Substitutions in a nanobody against an MSP domain-containing protein

The target is an MSP domain-containing protein from the PACMAD clade, possibly just one domain of it.

Target sequence: MLGIEPLELHFPSELGNGISRCVELTNDTDSYFAFIISPSNSSAPAYEAQPNKGIVPPRRKHSVTITLLPSPETALPHGSYKLYVLSTRVDGDCLRDEDITEDLFDEDVDKVDLNITRKSKVEKIVRHK

Starting nanobody, numbered sequentially along the chain: ELQLVESGGGLVQAGGSLTVSCAASGRGFSLYNLGWSRQAPGKERELVAVITDDGITYYADTVKGRFTISRDNAKNTLYLQMNSLKPEDTAMYYCAANLIFGGPFRYWGQGTQVTVSG

Folding the sequences together gives this model.
């Protein structure tokens, strides 16, 4: 099972052109692991995960960058949201990133919550009325 | 691999109620987003309701307020409570599942027939 640190990512209310936070996946085993980053539901803020999927070789670490994007069309809720890190053991190093699909995550799947918190400034605006 | 089997379909009078169930076998039921789709004769398949692995529900406008989706992870079972049934609800009802929210459903049941008369 992959170690994931941190499990909570804190973002400011102002996103500018996008604000990034880093998550480290640690494989402390002798097995290869595949992972996919997935939203928990349709209320997800606009985000990018880079990479959004990959392989973590035995005894190695892998970084994932989560960027929250400014998006007036999909107004980001202030507060909390979850992404999932899905992971599963895979055989060997022959698997390429394009071979990582949901079908691979059929047995012995770990699903770990990655909590996203965004600070709100809406409360101050509401107080003026 | 998740396997899904629907049951509880049947004939019901307009205005009546019916619960259909979907029993799952295989590992990891609690990890899946689950849904109900339906297909009436001569029509395209229509998504009816979805419940995420953490319990958030979504409904088609045509059933909102009348249908309730729920899941029991201890029993590996998905439910659809259908109230105030109309003849237009007559269809084959399919349960479905996926792991990645927003992705295509990957596992499907064989369906259970619901027929609303009157």
């Amino acid at each position: 099972m992959l170690g994931i640190e941190p499990l909570e990512l804190h973002f400011p209310s102002e996103l500018g052109n996008g604000i990034s936070r880093c998550v480290e996946l640690t494989n402390d085993t002798d097995s290869y692991f595949a992972f996919i980053i997935s939203p928990s539901n349709s209320s997800a803020p606009a985000y990018e995960a880079q990479p959004n999927k990959g392989i973590v070789p035995p005894r190695r670490k892998h970084s994932v960058t989560i960027t929250l994007l400014p998006s007036p069309e999909t107004a980001l809720p202030h507060g909390s949201y979850k992404l999932y890190v899905l992971s599963t053991r895979v055989d060997g190093d022959c698997l390429r990133d394009e071979d990582i699909t949901e079908d691979l995550f059929d047995e012995d799947v770990d699903k770990v919550d990655l909590n996203i918190t965004r600070k709100s400034k809406v409360e101050k605006i509401v107080r003026h009325k | 691999e998740l396997q899904l089997v629907e049951s509880g379909g049947g004939l019901v009078q307009a205005g009546g109620s019916l619960t259909v169930s979907c029993a799952a076998s295989g590992r990891g039921f609690s990890l899946y987003n689950l849904g109900w789709s339906r297909q009436a004769p001569g029509k395209e398949r229509e998504l009816v309701a979805v419940i995420t692995d953490d319990g958030i529900t979504y409904y088609a406008d045509t059933v909102k307020g009348r249908f309730t989706i729920s899941r029991d992870n201890a029993k590996n079972t998905l439910y659809l409570q259908m109230n105030s049934l109309k003849p237009e609800d007559t269809a084959m009802y399919y349960c479905a599942a996926n792991l990645i929210f927003g992705g295509p459903f990957r596992y499907w049941g064989q369906g259970t027939q619901v027929t609303v008369s009157g």

All structures and binding outcomes here are computer predictions rather than measurements.

Mutant 1. Asn98Thr with Ile100Phe, both in CDR3, is predicted to bind far worse than the starting nanobody, which remains the reference. The binder's Asn98 only grazes target Glu102, while its Ile100 rests against target Ile36 and Glu102. The mutant cannot be placed reliably on the target. A rigid phenyl ring may be too bulky for the isoleucine's spot, although the threonine could also contribute.

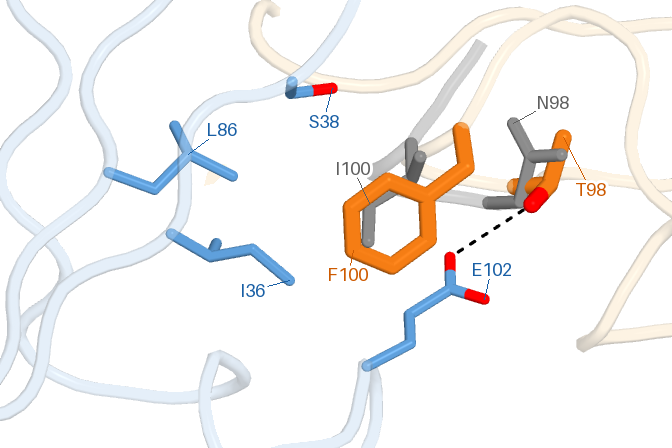
Ile100Phe and Asn98Thr, with old side chains in gray, new ones in orange, and target Ile36, Ser38, Leu86 and Glu102 in blue. The close-ups each come from a single predicted structure, whose polar contacts are dashed; the description keeps to bonds found in a majority of the models.

Mutant 2. Leu99Phe plus Phe101Tyr, also in CDR3, scores far below the reference. The original leucine touches target Glu102 and Phe105, and the original phenylalanine lies along the target loop from Pro39 to Ser42. No dependable complex emerges. Both substitutions enlarge side chains already in contact, so crowding is a plausible cause.

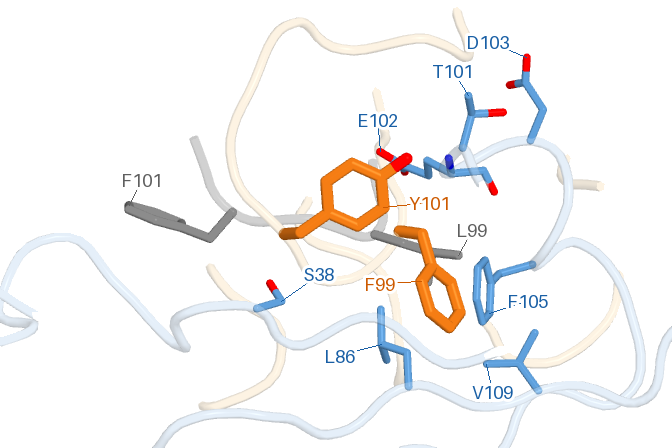
Leu99Phe and Phe101Tyr overlaid on the reference pose, with target Ser38, Leu86, Glu102, Phe105 and Val109.

Mutant 3. Leu31Lys in CDR1 with Tyr107His in CDR3 is predicted to bind better and becomes the reference. Binder position 31 keeps its backbone hydrogen bond to target Lys111 and exchanges nonpolar packing for a hydrogen bond to the backbone of target Val109. The histidine gives up the tyrosine's bond to target Asp106 and has no steady partner in this model. Lysine may suit the acidic target stretch from Asp106 to Asp108, but the two substitutions' effects cannot be separated.

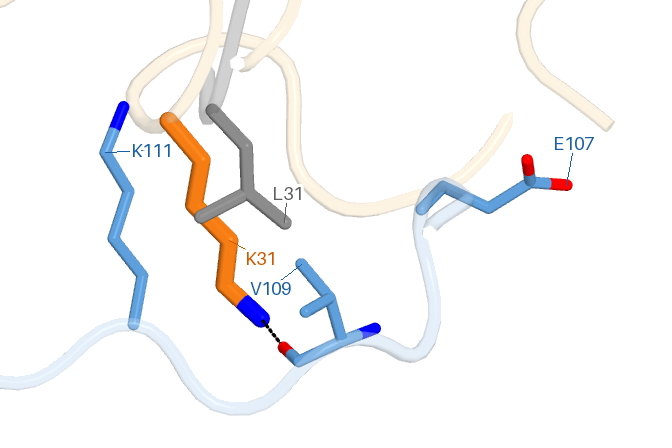
Leu31Lys beside target Glu107, Val109 and Lys111.

Mutant 4. Gly103Ser in CDR3 is predicted to stabilize the complex, and it is carried forward. Glycine hardly reaches target Glu102, whereas serine forms a hydrogen bond with it. A small hydroxyl is a natural partner for a carboxylate and adds little bulk. This substitution comes alone, so the gain belongs to it, most likely through the new bond.

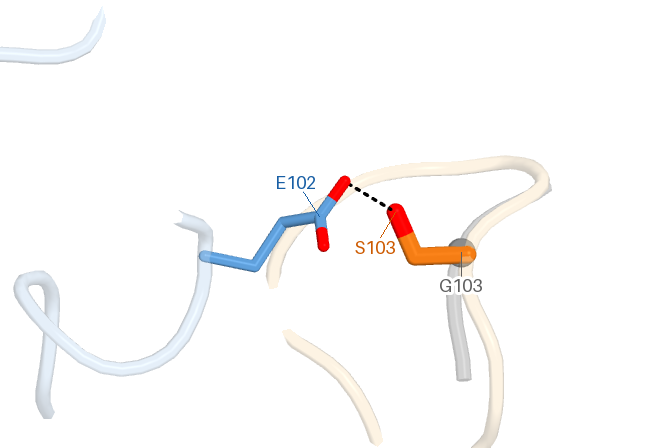
Gly103Ser next to target Glu102.

Mutant 5. Asp54Glu in CDR2 with Leu99Ile in CDR3 scores above the reference and replaces it. The longer glutamate keeps the salt bridge to target Lys82, packs against that residue and adds a hydrogen bond to target Ser40. Isoleucine retains the leucine's contacts with target Phe105, Asp106 and Val109, though a backbone bond to target Lys111 disappears. Elsewhere, binder Tyr32 gains hydrogen bonds to the target's Asp106 and Glu107 backbone, and binder Ile100 reaches target Phe105. Extra reach, a better seated CDR3, or both could explain the gain.

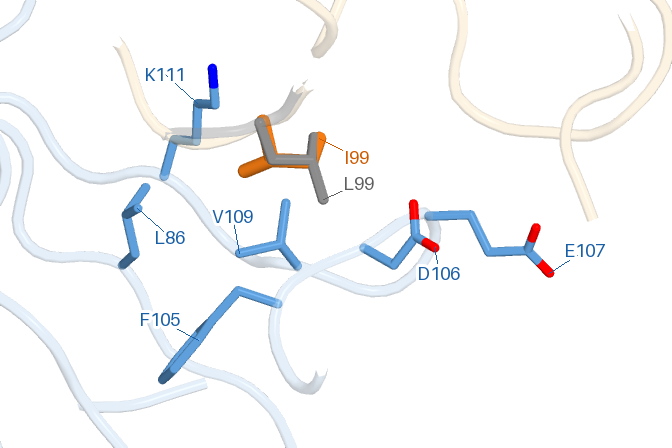
Leu99Ile among target Leu86, Phe105, Asp106 and Val109.

Mutant 6. With Lys31Gln in CDR1, the nanobody is expected to be a much weaker binder. Glutamine preserves the bonds to target Val109 and Lys111 but loses the one to the backbone of target Glu107. The binder's Arg27 and Tyr32 also lose their salt bridge and hydrogen bond, respectively, to that glutamate. The lysine's positive charge probably helps hold CDR1 against this acidic loop in a way a neutral amide cannot.

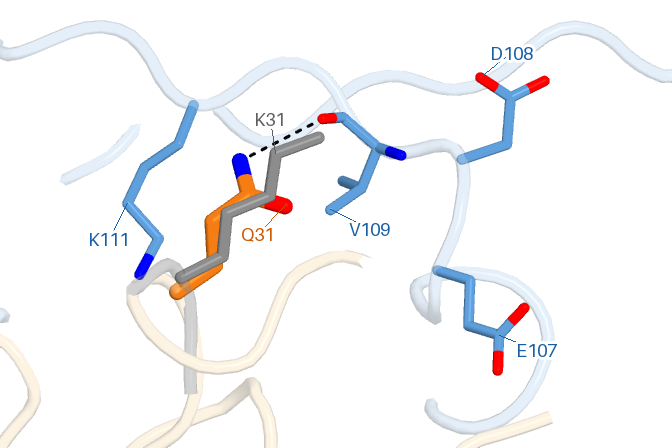
Lys31Gln with target Glu107, Asp108, Val109 and Lys111.

Mutant 7. Glu54Trp together with Ile99Tyr is predicted to destabilize the complex severely. Tryptophan cannot reproduce the glutamate's salt bridge to target Lys82, and tyrosine puts a large ring where isoleucine fits against target Phe105, Asp106 and Val109. The mutant's position on the target is uncertain, so lost charge pairing and crowding remain inferences.

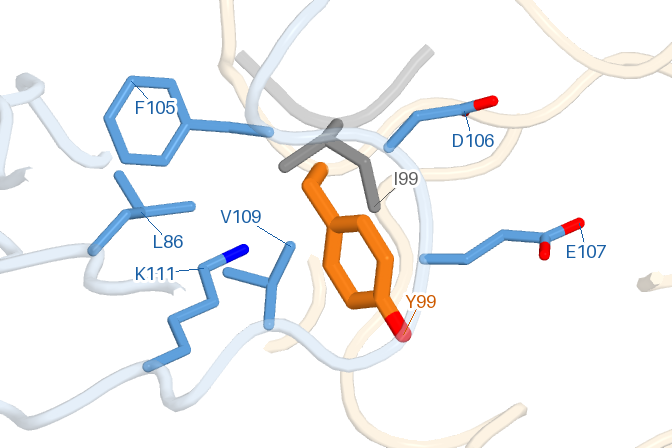
Ile99Tyr near target Leu86, Phe105, Asp106 and Val109.

Mutant 8. Combining Lys31Val and Phe101Asn gives a mutant that scores far below the reference. Valine has no side-chain donor for the backbone of target Glu107 and Val109, and asparagine lacks the broad ring that covers target Pro39 to Ser42. No convincing bound arrangement is found, and either loss might be responsible.

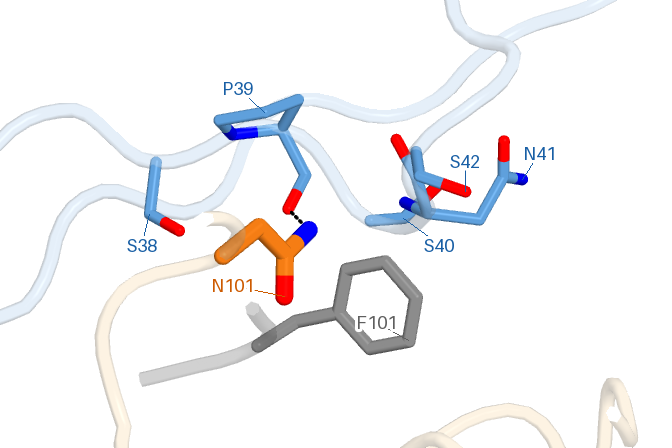
Phe101Asn alongside target residues Ser38 to Ser42.

Mutant 9. Tyr32Arg in CDR1 with Ser103Ile in CDR3 is predicted to bind much worse. In the reference, the tyrosine bonds to the target's Asp106 and Glu107 backbone, and the serine to target Glu102. The new contacts cannot be read with confidence. Isoleucine has no hydroxyl to offer, and arginine, despite a charge that complements the loop, may not match the tyrosine's geometry.

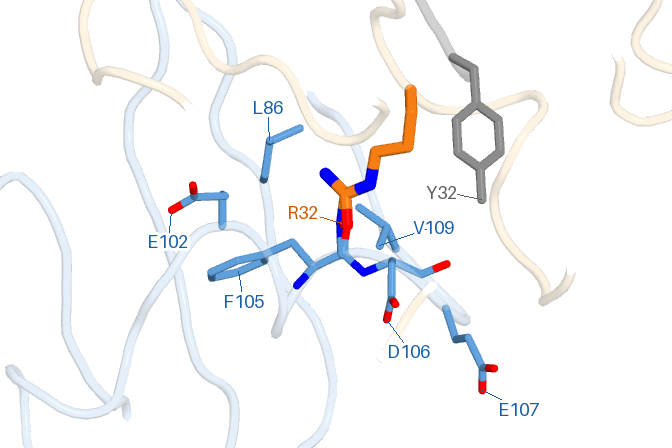
Tyr32Arg with target Phe105, Asp106, Glu107 and Val109.

Mutant 10. A far weaker binder is expected from Ile100Arg plus Ser103Lys. Both original residues contact target Glu102, so positive charges might look attractive, but the isoleucine also sits against the target's hydrophobic Ile36, Leu86 and Phe105. The model settles on no clear complex. Burying a charge there would probably be costly, and lysine may be too long to replace the serine's bond.

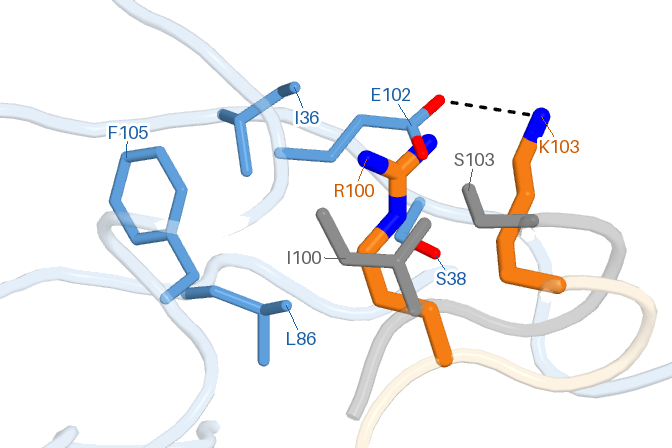
Ile100Arg and Ser103Lys with target Ile36, Leu86, Glu102 and Phe105.

Mutant 11. Ile100Asn alone is predicted to destabilize the complex greatly. Asparagine is not much different in size from isoleucine, but its amide prefers water or hydrogen-bond partners to the nonpolar surfaces of target Ile36, Leu86 and Phe105. This single substitution leaves the nanobody without a reliable placement, which suggests that hydrophobic packing at binder position 100 anchors the interface.

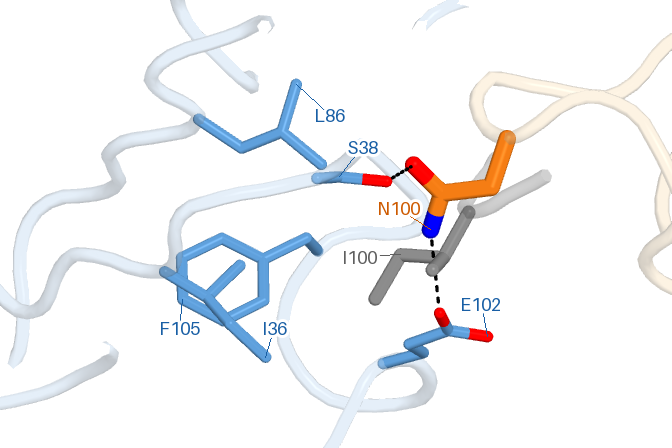
Ile100Asn amid target Ile36, Leu86, Glu102 and Phe105.

Mutant 12. Asp53Ala in CDR2 with Phe101Asn in CDR3 scores far below the reference. Alanine can make neither the aspartate's salt bridge to target Lys111 nor its hydrogen bond to target Tyr84, and the ring over target Pro39 to Ser42 is gone again. No trustworthy complex results. Phe101Asn is shared with mutant 8, which makes it suspect, but in both cases another contact residue changes too.

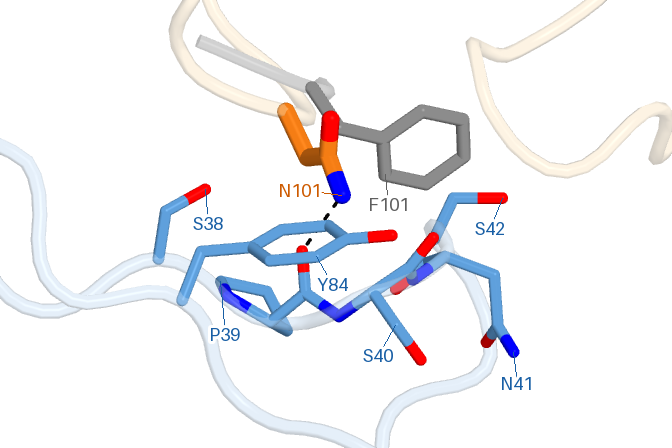
Phe101Asn with target Ser38 to Ser42 and Tyr84.

Mutant 13. With Gly28Ile in CDR1 and Ile56Pro in CDR2, the nanobody is predicted to bind far worse. The glycine has no lasting target contact and the original isoleucine touches only target Asn41, so contacts explain little, and the mutant's binding mode is unresolved. Removing a flexible glycine or introducing a rigid proline could distort the respective loop.

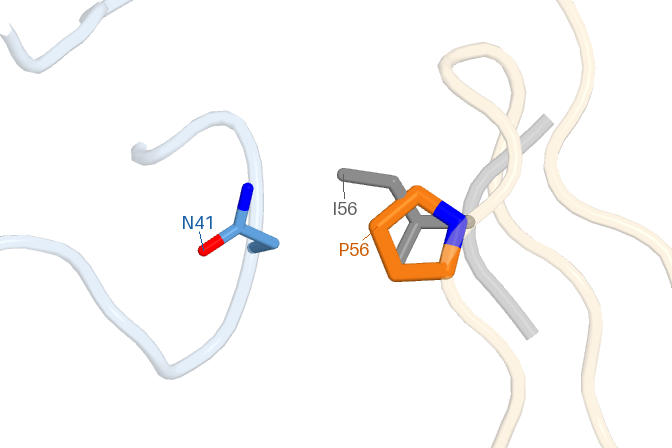
Ile56Pro beside target Asn41.

Mutant 14. Arg27Lys in CDR1 with Ile99Glu in CDR3 is expected to give a much weaker binder. The arginine forms salt bridges with target Glu107 and Asp108, and lysine keeps its charge but lacks its broad guanidinium group. The new glutamate would bring a negative charge against target Phe105, Val109 and the already acidic Asp106. That looks like the harsher change, but without a credible structure or a single mutant, blame cannot be assigned.

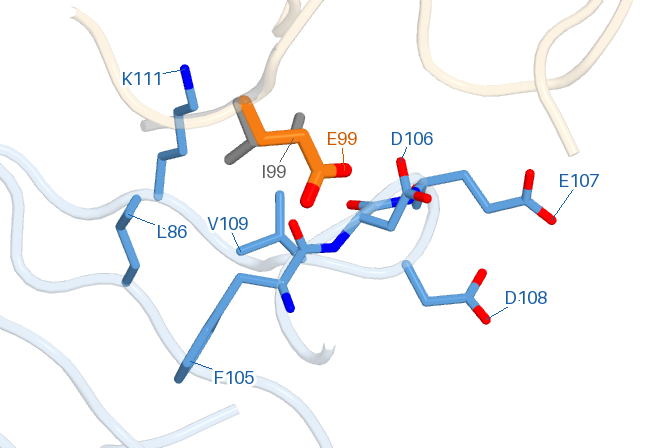
Ile99Glu overlaid on the reference pose, with target Phe105 to Val109.

Mutant 15. Ile99Leu with Ile100Leu scores far below the reference. Binder position 99 keeps its packing partners, while position 100 loses target Phe105. The binder's Arg27 and Tyr32 lose their bonds to target Glu107, and its His107 loses a hydrogen bond that it makes to target Asp106 in the reference. New contacts with target Ser38, Glu102 and Asp103 apparently do not compensate. Earlier references carry Leu99, so side-chain branching at position 100 may matter, though this pair does not isolate it.

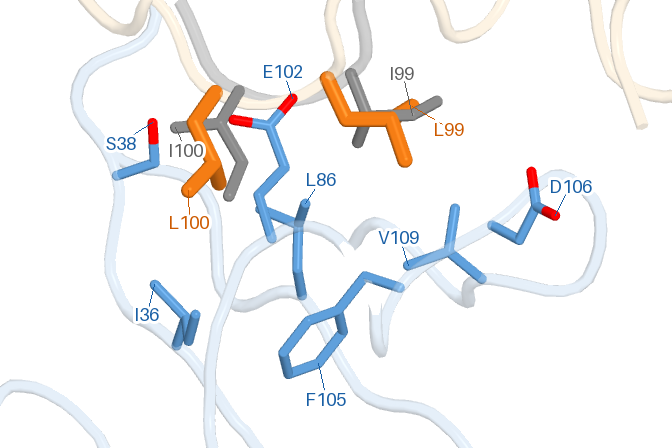
Ile99Leu and Ile100Leu with target Ile36, Leu86, Glu102, Phe105 and Val109.

Mutant 16. Tyr32Phe in CDR1 is predicted to destabilize the complex sharply. The ring still touches target Asp106, but without the hydroxyl its hydrogen bonds to that residue and to the backbone of target Glu107 vanish. The binder's Arg27 and Lys31 lose their bonds to that glutamate as well. A few contacts form elsewhere, yet the hydroxyl seems to support a wider polar network that they cannot replace.

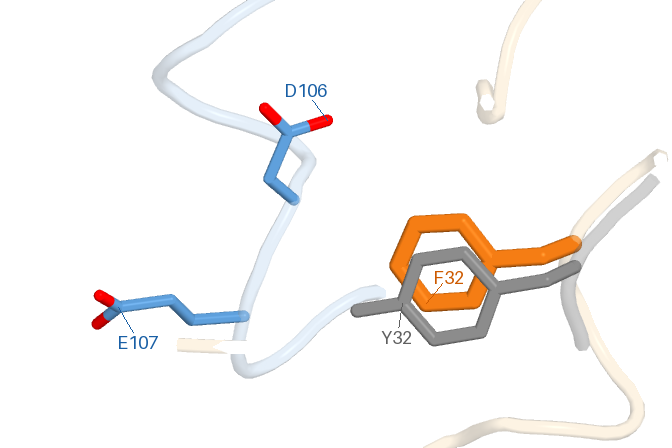
Tyr32Phe next to target Asp106 and Glu107.

The best design overall is mutant 5, which carries Leu31Lys, Asp54Glu, Leu99Ile, Gly103Ser and Tyr107His. It is predicted to bind far better than the starting nanobody, with moderate confidence in the modelled interface.

Final sequence: ELQLVESGGGLVQAGGSLTVSCAASGRGFSKYNLGWSRQAPGKERELVAVITDEGITYYADTVKGRFTISRDNAKNTLYLQMNSLKPEDTAMYYCAANIIFGSPFRHWGQGTQVTVSG

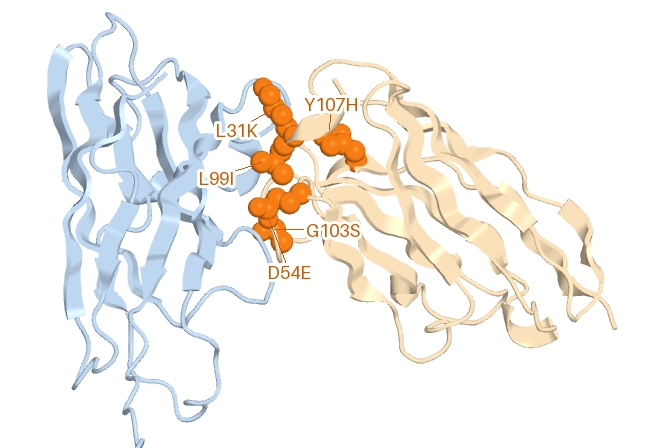
The whole final complex, with the target in pale blue, the binder in pale orange and side chains that differ from the start as orange spheres.

The predictions favor a binder with compact hydrophobic residues in CDR3 and well-matched polar groups around them. The binder's Ile99 and Ile100 together cover target Ile36, Leu86, Phe105 and Val109, its Phe101 lies along target Pro39 to Ser42, and its small Ser103 bonds to target Glu102. In CDR1, the favored set is positive Arg27 and Lys31 plus the hydroxyl of Tyr32, all facing the target's acidic Asp106 to Asp108. In CDR2, acidic Asp53 and Glu54 pair with target Lys111 and Lys82, and binder Tyr58, never varied, bonds to target Ser42.

The clearest evidence comes from single substitutions, where the predictions favor serine over glycine at binder position 103 and disfavor losing the charge at 31, the hydroxyl at 32 or the hydrophobic side chain at 100. More tentatively, the double mutants argue against rings or charges at 99 and 100, leucine at 100, replacing Phe101, larger residues at 103, removing the CDR2 acids and stiffening the loops.